# Editing a nanobody against VP5

VP5 target (possibly a single domain): MKIYTIYDRKGEIMAPPFPAVNNALAIRQFQFLCTRPGSVEQPNTLHDCPEDFALYYIGEFDDKTMKYTENYPATLLSSALDYVSVKE

Starting nanobody: QVQLQESGGGLVQPGGSLRLSCAASGSSIRNYNMGWYRQAPGKQREQVATIDRYGFAEYADSVKGRFTISRDNAKNTVYLQMNSLKPEDTAVYYCNAHRVSYYGDLKESWGQGTQVTVSS

In silico complex, binder last:
Amino acid sequence: MKIYTIYDRKGEIMAPPFPAVNNALAIRQFQFLCTRPGSVEQPNTLHDCPEDFALYYIGEFDDKTMKYTENYPATLLSSALDYVSVKE
Amino acid sequence: QVQLQESGGGLVQPGGSLRLSCAASGSSIRNYNMGWYRQAPGKQREQVATIDRYGFAEYADSVKGRFTISRDNAKNTVYLQMNSLKPEDTAVYYCNAHRVSYYGDLKESWGQGTQVTVSS
Repeated sequence: MKIYTIYDRKGEIMAPPFPAVNNALAIRQFQFLCTRPGSVEQPNTLHDCPEDFALYYIGEFDDKTMKYTENYPATLLSSALDYVSVKE
Repeated sequence: QVQLQESGGGLVQPGGSLRLSCAASGSSIRNYNMGWYRQAPGKQREQVATIDRYGFAEYADSVKGRFTISRDNAKNTVYLQMNSLKPEDTAVYYCNAHRVSYYGDLKESWGQGTQVTVSS
């Protein structure tokens, strides 16, 4: 299965690496995370600061052998700006 | 898809400067994430600098403050300004363009590469 991460350009917030079957499913999950508005109790910086966050493909994990194969350099798949507009 | 042609490489003394150009044809680079990568003999290819379709740049630590990536969508060209060059910067430099389709498919193109040699 493929492994992804959300990169914070300012280095302040990092999501743990997460698996998905393919790029399309990882992108859909990233889009969902970016498009949820935050609240005082549950801020969402992906929505509020979309210029800082991007989705990367970083490698592949084989469930049967437990081997990890790095995708280096990591592949930029999507920016949070693809889904969230910066307010005027 | 998009086709890429690098230019501007060559031999330069330490401390010198070069400007690499990556001219794109076949498609506009407007919707592509662009980058410069390099590979020295016997080493793994490494990312040097990237610039996404929104204009945000990222740099390898080894080149921060010395290299600047830029894009000119009207000229369909990406540039790498390399200042304060060091012998460690000697490599073949490759231009890359990639985008991800609506269905998650990676569309990627590489140039043929241009040699940069930093030597006294």

The site included VP5's strand residues Thr75, Leu76, Leu77 and Ser79, the helical Asn23, Leu81 and Asp82, and Arg9 and Pro73 in loops. The nanobody started with CDR2 against Arg9, Leu81 and Asp82, and CDR3 against the strand and Asn23. Edits always refer to the nanobody, and numbering is sequential along each chain, not Kabat or IMGT.

All structures here were modelled, so every binding effect is a prediction, not a measurement.

## 1. p.Arg53Lys/p.His98Tyr

Arg53 in CDR2 formed a salt bridge with VP5's Asp82, while His98 in CDR3 lay against Leu76 and hydrogen-bonded to its backbone. With both edits, predicted binding came out stronger than for the starting nanobody, and they were kept.

Lys53 and Tyr98 preserved both polar links. The nanobody's Asp52 now reached Leu76, and its Glu58 traded a salt bridge with VP5's Arg9 for a hydrogen bond to VP5's Tyr56. That rearrangement may have helped, but neither edit can be credited alone.

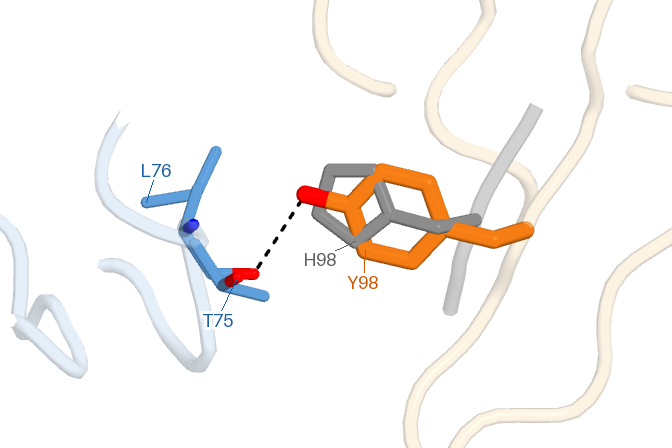
Position 98 with p.His98Tyr, the old side chain gray, the new one orange and VP5's Thr75 and Leu76 blue. Each close-up shows one of several predicted models, with close polar atoms joined by dashes; a bond that most other predictions lack is treated as absent in the text.

## 2. p.Tyr103Leu/p.Gly104Tyr

In CDR3, Tyr103 grazed VP5's Ala24, and the Gly104 backbone hydrogen-bonded to VP5's Asn23. With these edits in place, predicted binding fell, so they were dropped.

Leu103 made no lasting contact. Tyr104 lay against Ala24 and Ile27 without the hydrogen bond, perhaps because this loop needed glycine's flexibility.

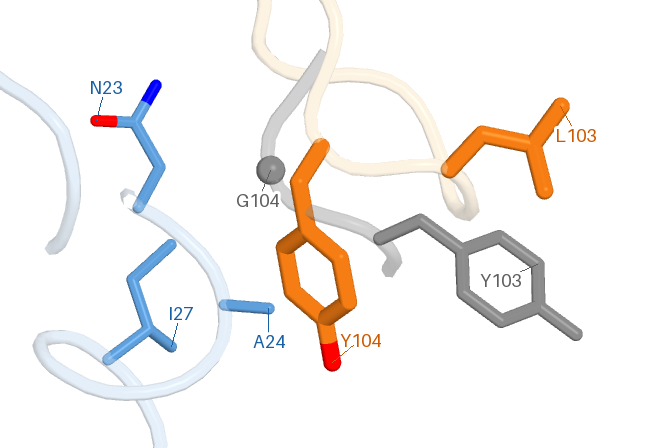
The p.Gly104Tyr and p.Tyr103Leu edits beside VP5's Asn23, Ala24 and Ile27.

## 3. p.Asn33Leu

Asn33 in CDR1 only brushed VP5's Leu76. Next to the best design so far, this mutant was predicted to bind far worse and was discarded.

It could not be placed reliably on VP5, leaving no contacts to interpret. Leucine's shape may simply have fitted poorly here.

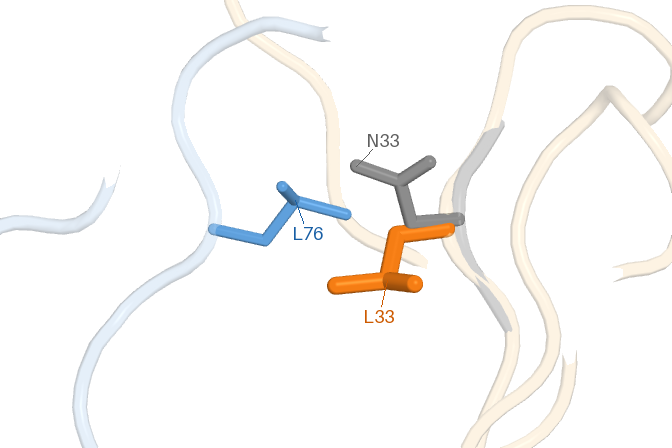
The p.Asn33Leu mutant laid onto the earlier pose, near VP5's Leu76.

## 4. p.Arg99Tyr

Arg99 in CDR3 had no consistent contact with VP5. By the model's reckoning, the mutant was a stronger binder than the best design so far, and it took over.

Tyr99 made no consistent contact either, so the interface did not explain the gain. An effect on loop shape or charge was possible.

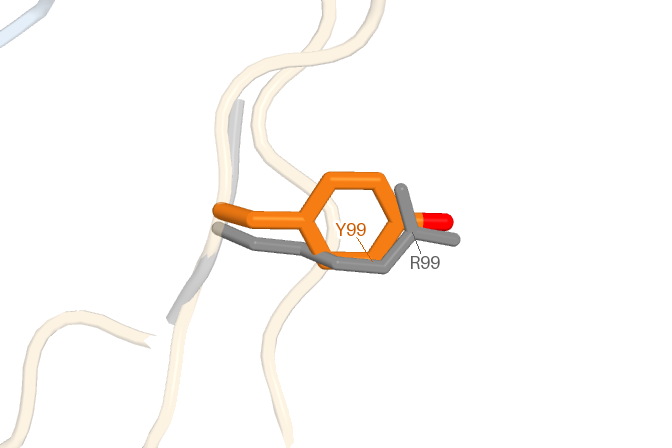
The p.Arg99Tyr edit, with no VP5 residue close enough to draw.

## 5. p.Asn33Val/p.Tyr102Asp/p.Leu106Ile/p.Lys107Ile

Asn33 skimmed VP5's Leu76, and Leu106 in CDR3 lightly met VP5's Asn23, Thr75 and Leu77. Tyr102 and Lys107, also in CDR3, had no steady partners. Put simply, these edits made the nanobody stick more tightly in the model, and all four were carried forward.

Their own contacts were unchanged, but the nanobody's Tyr98 now rested on Thr75. The β-branched valine and isoleucines may have steadied the loops.

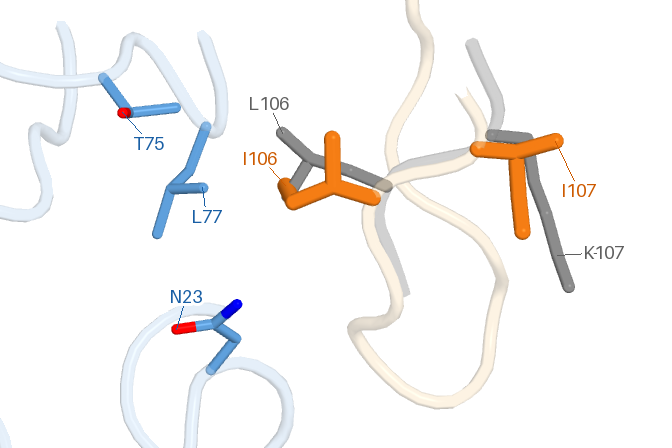
The p.Leu106Ile and p.Lys107Ile edits near VP5's Asn23, Thr75 and Leu77.

## 6. p.Asp102Glu

Asp102 in CDR3 had no regular partner on VP5. With this edit, predicted binding came out about equal to the best design so far, and Asp102 stayed.

Glu102 found no partner either. Lengthening a side chain away from the interface, with its charge intact, apparently mattered little.

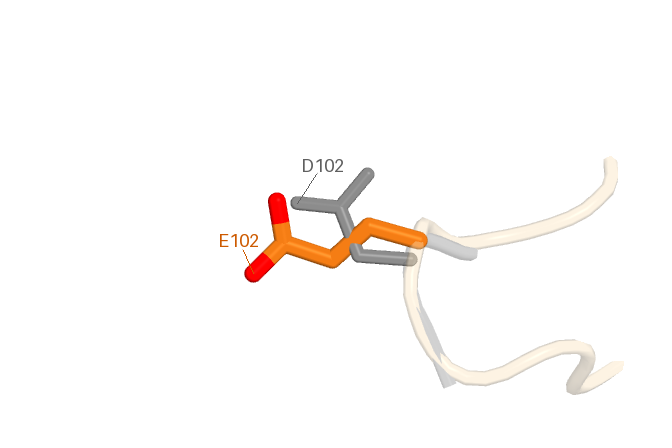
The p.Asp102Glu edit, with no VP5 residue near enough to show.

## 7. p.Tyr54Met

Tyr54 in CDR2 nestled against VP5's Ser79 and Leu81, hydrogen-bonding to Asp82 and to the backbone of Leu81 and Asp82. With methionine in place, predicted binding fell sharply, and the edit was dropped.

Met54 retained only the Leu81 contact. It offered a hydrophobic surface but no hydroxyl, so the missing hydrogen bonds probably accounted for much of the loss.

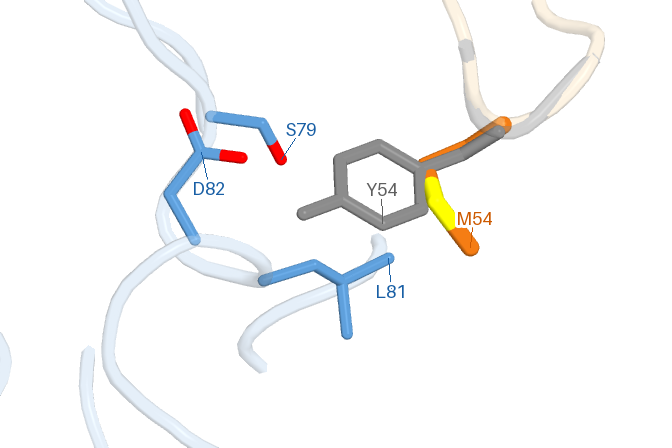
The p.Tyr54Met edit facing VP5's Ser79, Leu81 and Asp82.

## 8. p.Asp52Tyr

Asp52 in CDR2 made a salt bridge with VP5's Arg9 and touched Leu76. Next to the best design so far, this mutant was expected to bind far worse and was set aside.

No trustworthy binding arrangement emerged. Tyrosine removed the charge that complemented Arg9, and its ring may also have crowded the site.

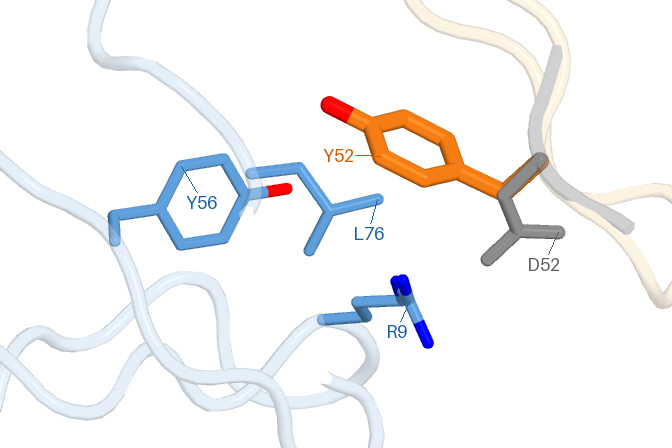
The p.Asp52Tyr mutant laid onto the earlier pose, with VP5's Arg9, Tyr56 and Leu76.

## 9. p.Tyr98His/p.Asp102Pro/p.Ile106Leu/p.Ile107Lys

Within CDR3, Tyr98 rested on VP5's Thr75 and bonded to the Leu76 backbone, Ile106 grazed Asn23, Thr75 and Leu77, and Asp102 and Ile107 lacked partners. By the model's reckoning, this mutant was a much weaker binder than the best design so far, which stayed.

His98 kept both contacts and Leu106 settled on Thr75. Despite some added packing elsewhere, the nanobody's Asp52 left Leu76 and its Glu58 left VP5's Tyr56. Those losses, or proline constraining the loop, could have been responsible.

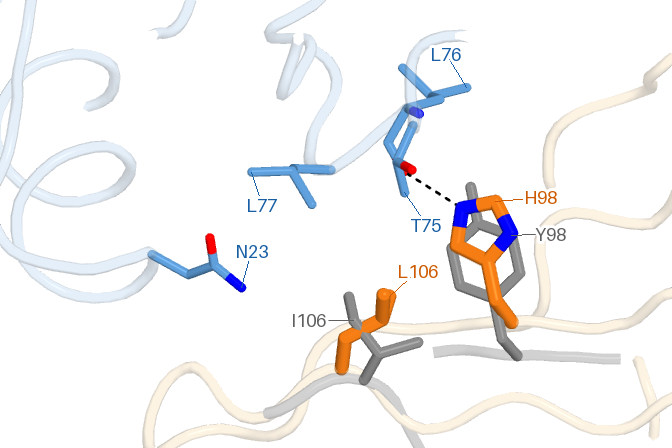
The p.Tyr98His and p.Ile106Leu edits with VP5's Asn23, Thr75, Leu76 and Leu77.

## 10. p.Ser28Thr/p.Val33Asn/p.Tyr99Trp/p.Ile106Val

Ser28 in CDR1 and Tyr99 had no steady VP5 contacts, while Val33 and Ile106 only brushed the target. Put simply, these edits made the nanobody stick far less tightly in the model, and none was kept.

The replacements made the same marginal contacts or none. The nanobody's Glu58 lost its packing against VP5's Tyr56, which hardly explained so large a drop.

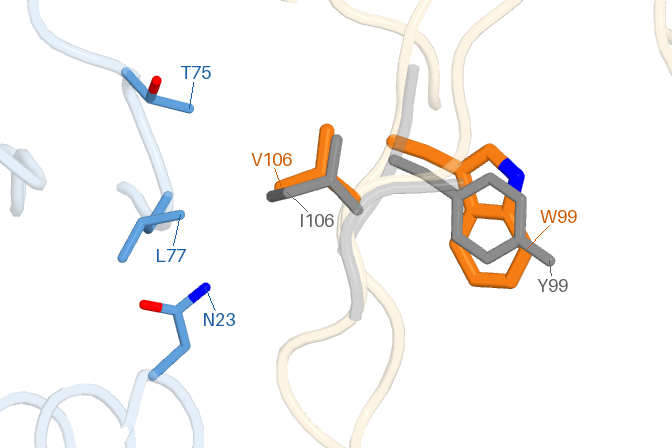
The p.Ile106Val and p.Tyr99Trp edits, with VP5's Asn23, Thr75 and Leu77.

## 11. p.Ile106Leu

Ile106 lightly touched VP5's Asn23, Thr75 and Leu77. With this edit alone, predicted binding came out about level with the best design so far, so isoleucine remained.

Leu106 sat more firmly on Thr75 without evident benefit. This suggested that the edit had not driven the drop in mutant 9.

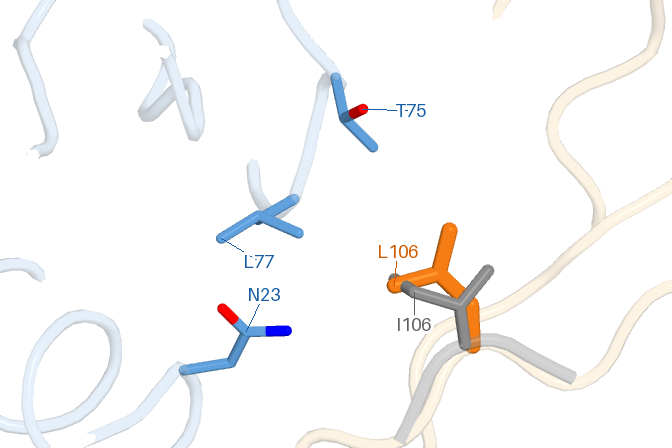
The p.Ile106Leu edit beside VP5's Asn23, Thr75 and Leu77.

## 12. p.Val33Asn/p.Lys53Arg/p.Tyr98His/p.Tyr99Arg

These edits restored four starting residues. Val33 had grazed VP5's Leu76, Lys53 paired with Asp82, Tyr98 engaged Thr75 and Leu76, and Tyr99 had no partner. With the reversions in place, predicted binding fell, and they were dropped.

Asn33 leaned on Leu76 and Arg53 kept the salt bridge, but His98 lost Thr75. The nanobody's Asp52 left Leu76, and its Glu58 switched from VP5's Tyr56 back to Tyr7 and Arg9. This resembled the starting arrangement, which seemed the less favorable one.

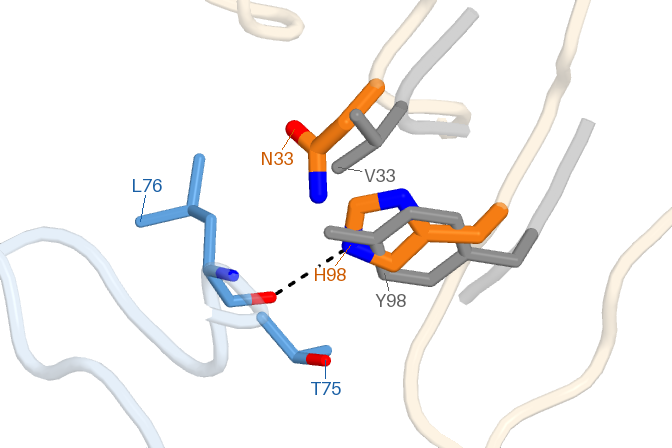
The p.Tyr98His and p.Val33Asn edits near VP5's Thr75 and Leu76.

## 13. p.Tyr98Thr

Tyr98 lay on VP5's Thr75 and hydrogen-bonded to the Leu76 backbone. Next to the best design so far, this mutant was predicted to bind far worse and was not kept.

Thr98 made no stable contact, probably being too short to reach the strand. The nanobody's Asp52 and Glu58 also lost VP5's Leu76 and Tyr56, respectively, suggesting that Tyr98 helped position the wider interface.

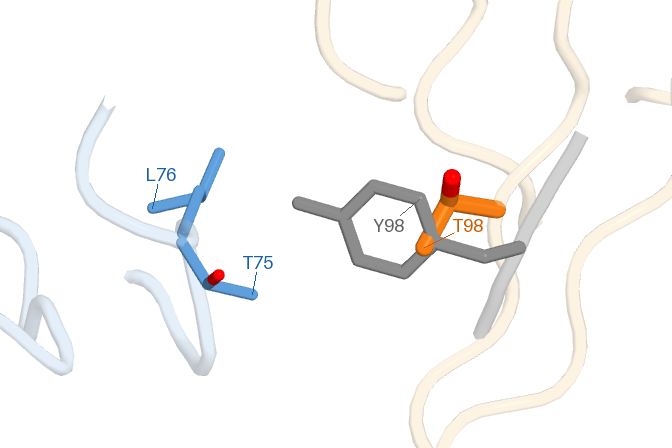
The p.Tyr98Thr edit opposite VP5's Thr75 and Leu76.

## 14. p.Tyr54Pro

Tyr54 linked CDR2 to VP5's Ser79, Leu81 and Asp82. By the model's reckoning, the proline mutant was a much weaker binder than the best design so far, and it was discarded.

Like methionine, proline touched only Leu81. Two very different side chains had lost the same contacts, pointing to a need for tyrosine's ring and hydroxyl.

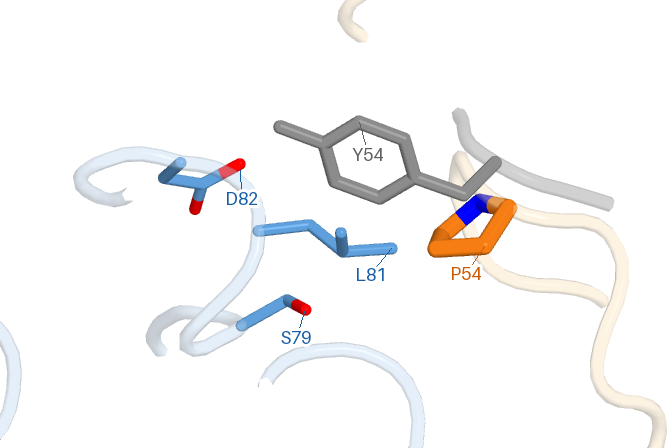
The p.Tyr54Pro edit with VP5's Ser79, Leu81 and Asp82.

## 15. p.Gly104Tyr

Gly104 in CDR3 bonded to VP5's Asn23 through its backbone. Put simply, this edit made the nanobody stick far less tightly in the model, so glycine stayed.

Tyr104 kept that bond and added packing against Asn23, Ala24 and Ile27, although the nanobody's Glu58 stopped packing against VP5's Tyr56. Extra contacts had not paid off here or in mutant 2, possibly because tyrosine strained the loop.

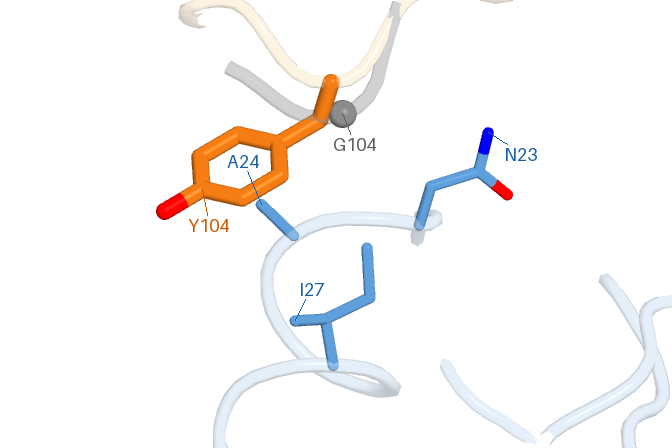
The p.Gly104Tyr edit against VP5's Asn23, Ala24 and Ile27.

## 16. p.Tyr54Phe/p.Phe56Ile/p.Glu58Val/p.Tyr98Arg

In CDR2, Tyr54 engaged VP5's Ser79, Leu81 and Asp82, Phe56 rested on VP5's Arg9, and Glu58 bonded to VP5's Tyr56. Tyr98 held the target's strand. With these edits, predicted binding came out far weaker than for the best design so far, and all were dropped.

The model found no dependable placement. Losing several hydrogen-bonding groups and two rings together was a plausible cause, but no single edit could be blamed.

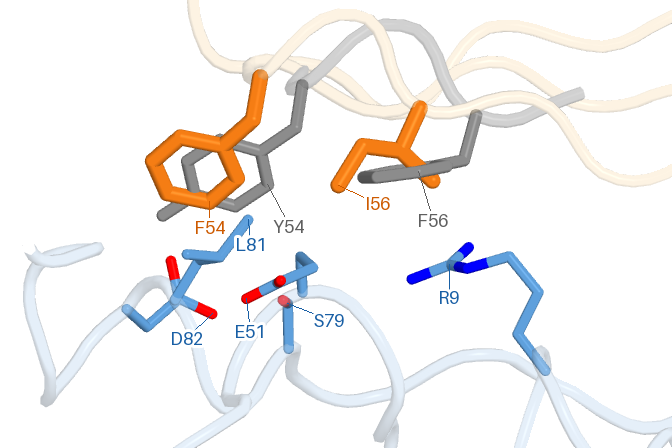
The p.Tyr54Phe and p.Phe56Ile edits, with VP5's Arg9, Glu51, Ser79, Leu81 and Asp82.

## 17. p.Phe56His/p.Tyr98Ile

The nanobody's Phe56 lay against VP5's Arg9, and Tyr98 against Thr75 and Leu76. With these edits in place, predicted binding fell steeply, and neither was kept.

His56 still met Arg9, but Ile98 lost the strand, and the nanobody's Asp52 and Glu58 again let go of VP5's Leu76 and Tyr56. The resemblance to mutant 13 implicated position 98, though His56 was never tested alone.

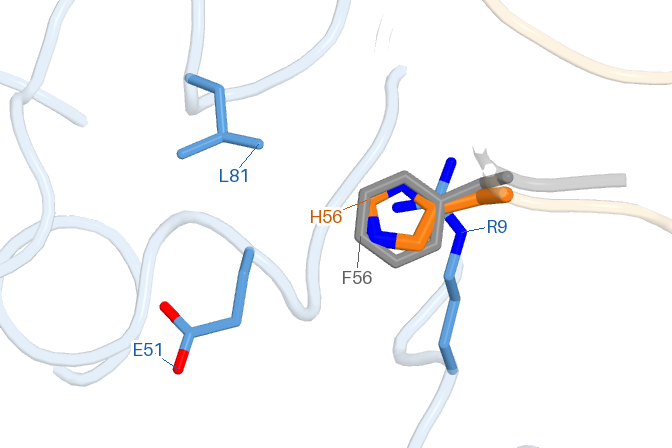
The p.Phe56His edit near VP5's Arg9, Glu51 and Leu81.

## The best design and what VP5 favored

Mutant 5 was the best overall, carrying p.Asn33Val/p.Arg53Lys/p.His98Tyr/p.Arg99Tyr/p.Tyr102Asp/p.Leu106Ile/p.Lys107Ile. It was predicted to bind far better than the start, with moderate confidence in its interface.

Final nanobody: QVQLQESGGGLVQPGGSLRLSCAASGSSIRNYVMGWYRQAPGKQREQVATIDKYGFAEYADSVKGRFTISRDNAKNTVYLQMNSLKPEDTAVYYCNAYYVSDYGDIIESWGQGTQVTVSS

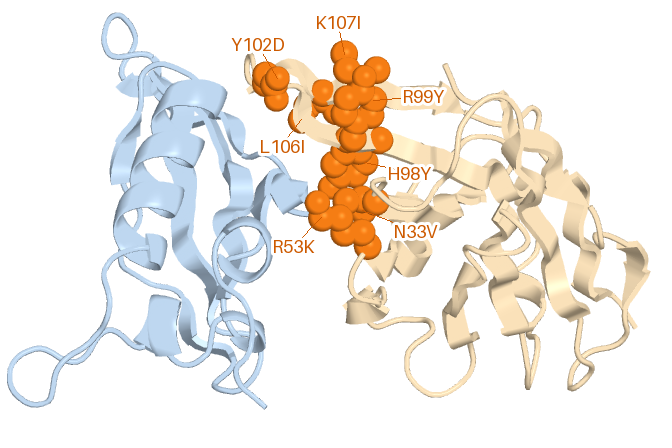
The final complex, with VP5 pale blue, the nanobody pale orange and side chains that differ from the start as orange spheres.

In CDR2, the predictions favored an acidic Asp52 facing VP5's Arg9, a basic residue at 53 facing Asp82, and Tyr54 packing and hydrogen-bonding around Leu81. The nanobody's Phe56 on Arg9 and Glu58 on VP5's Tyr56 completed that patch, though neither was edited alone.

In CDR3, they favored Tyr98 reaching VP5's Thr75 and Leu76, glycine at 104 beside Asn23, and tyrosine over arginine at 99. The nanobody's Val100 on Leu77 and framework Gln47 on Pro73 added untested packing. Position 102 accepted either acid, and 106 either leucine or isoleucine.

The predictions argued against leucine at 33, tyrosine at 52 or 104, short side chains at 98, and any replacement of Tyr54 that gave up its hydrogen bonds.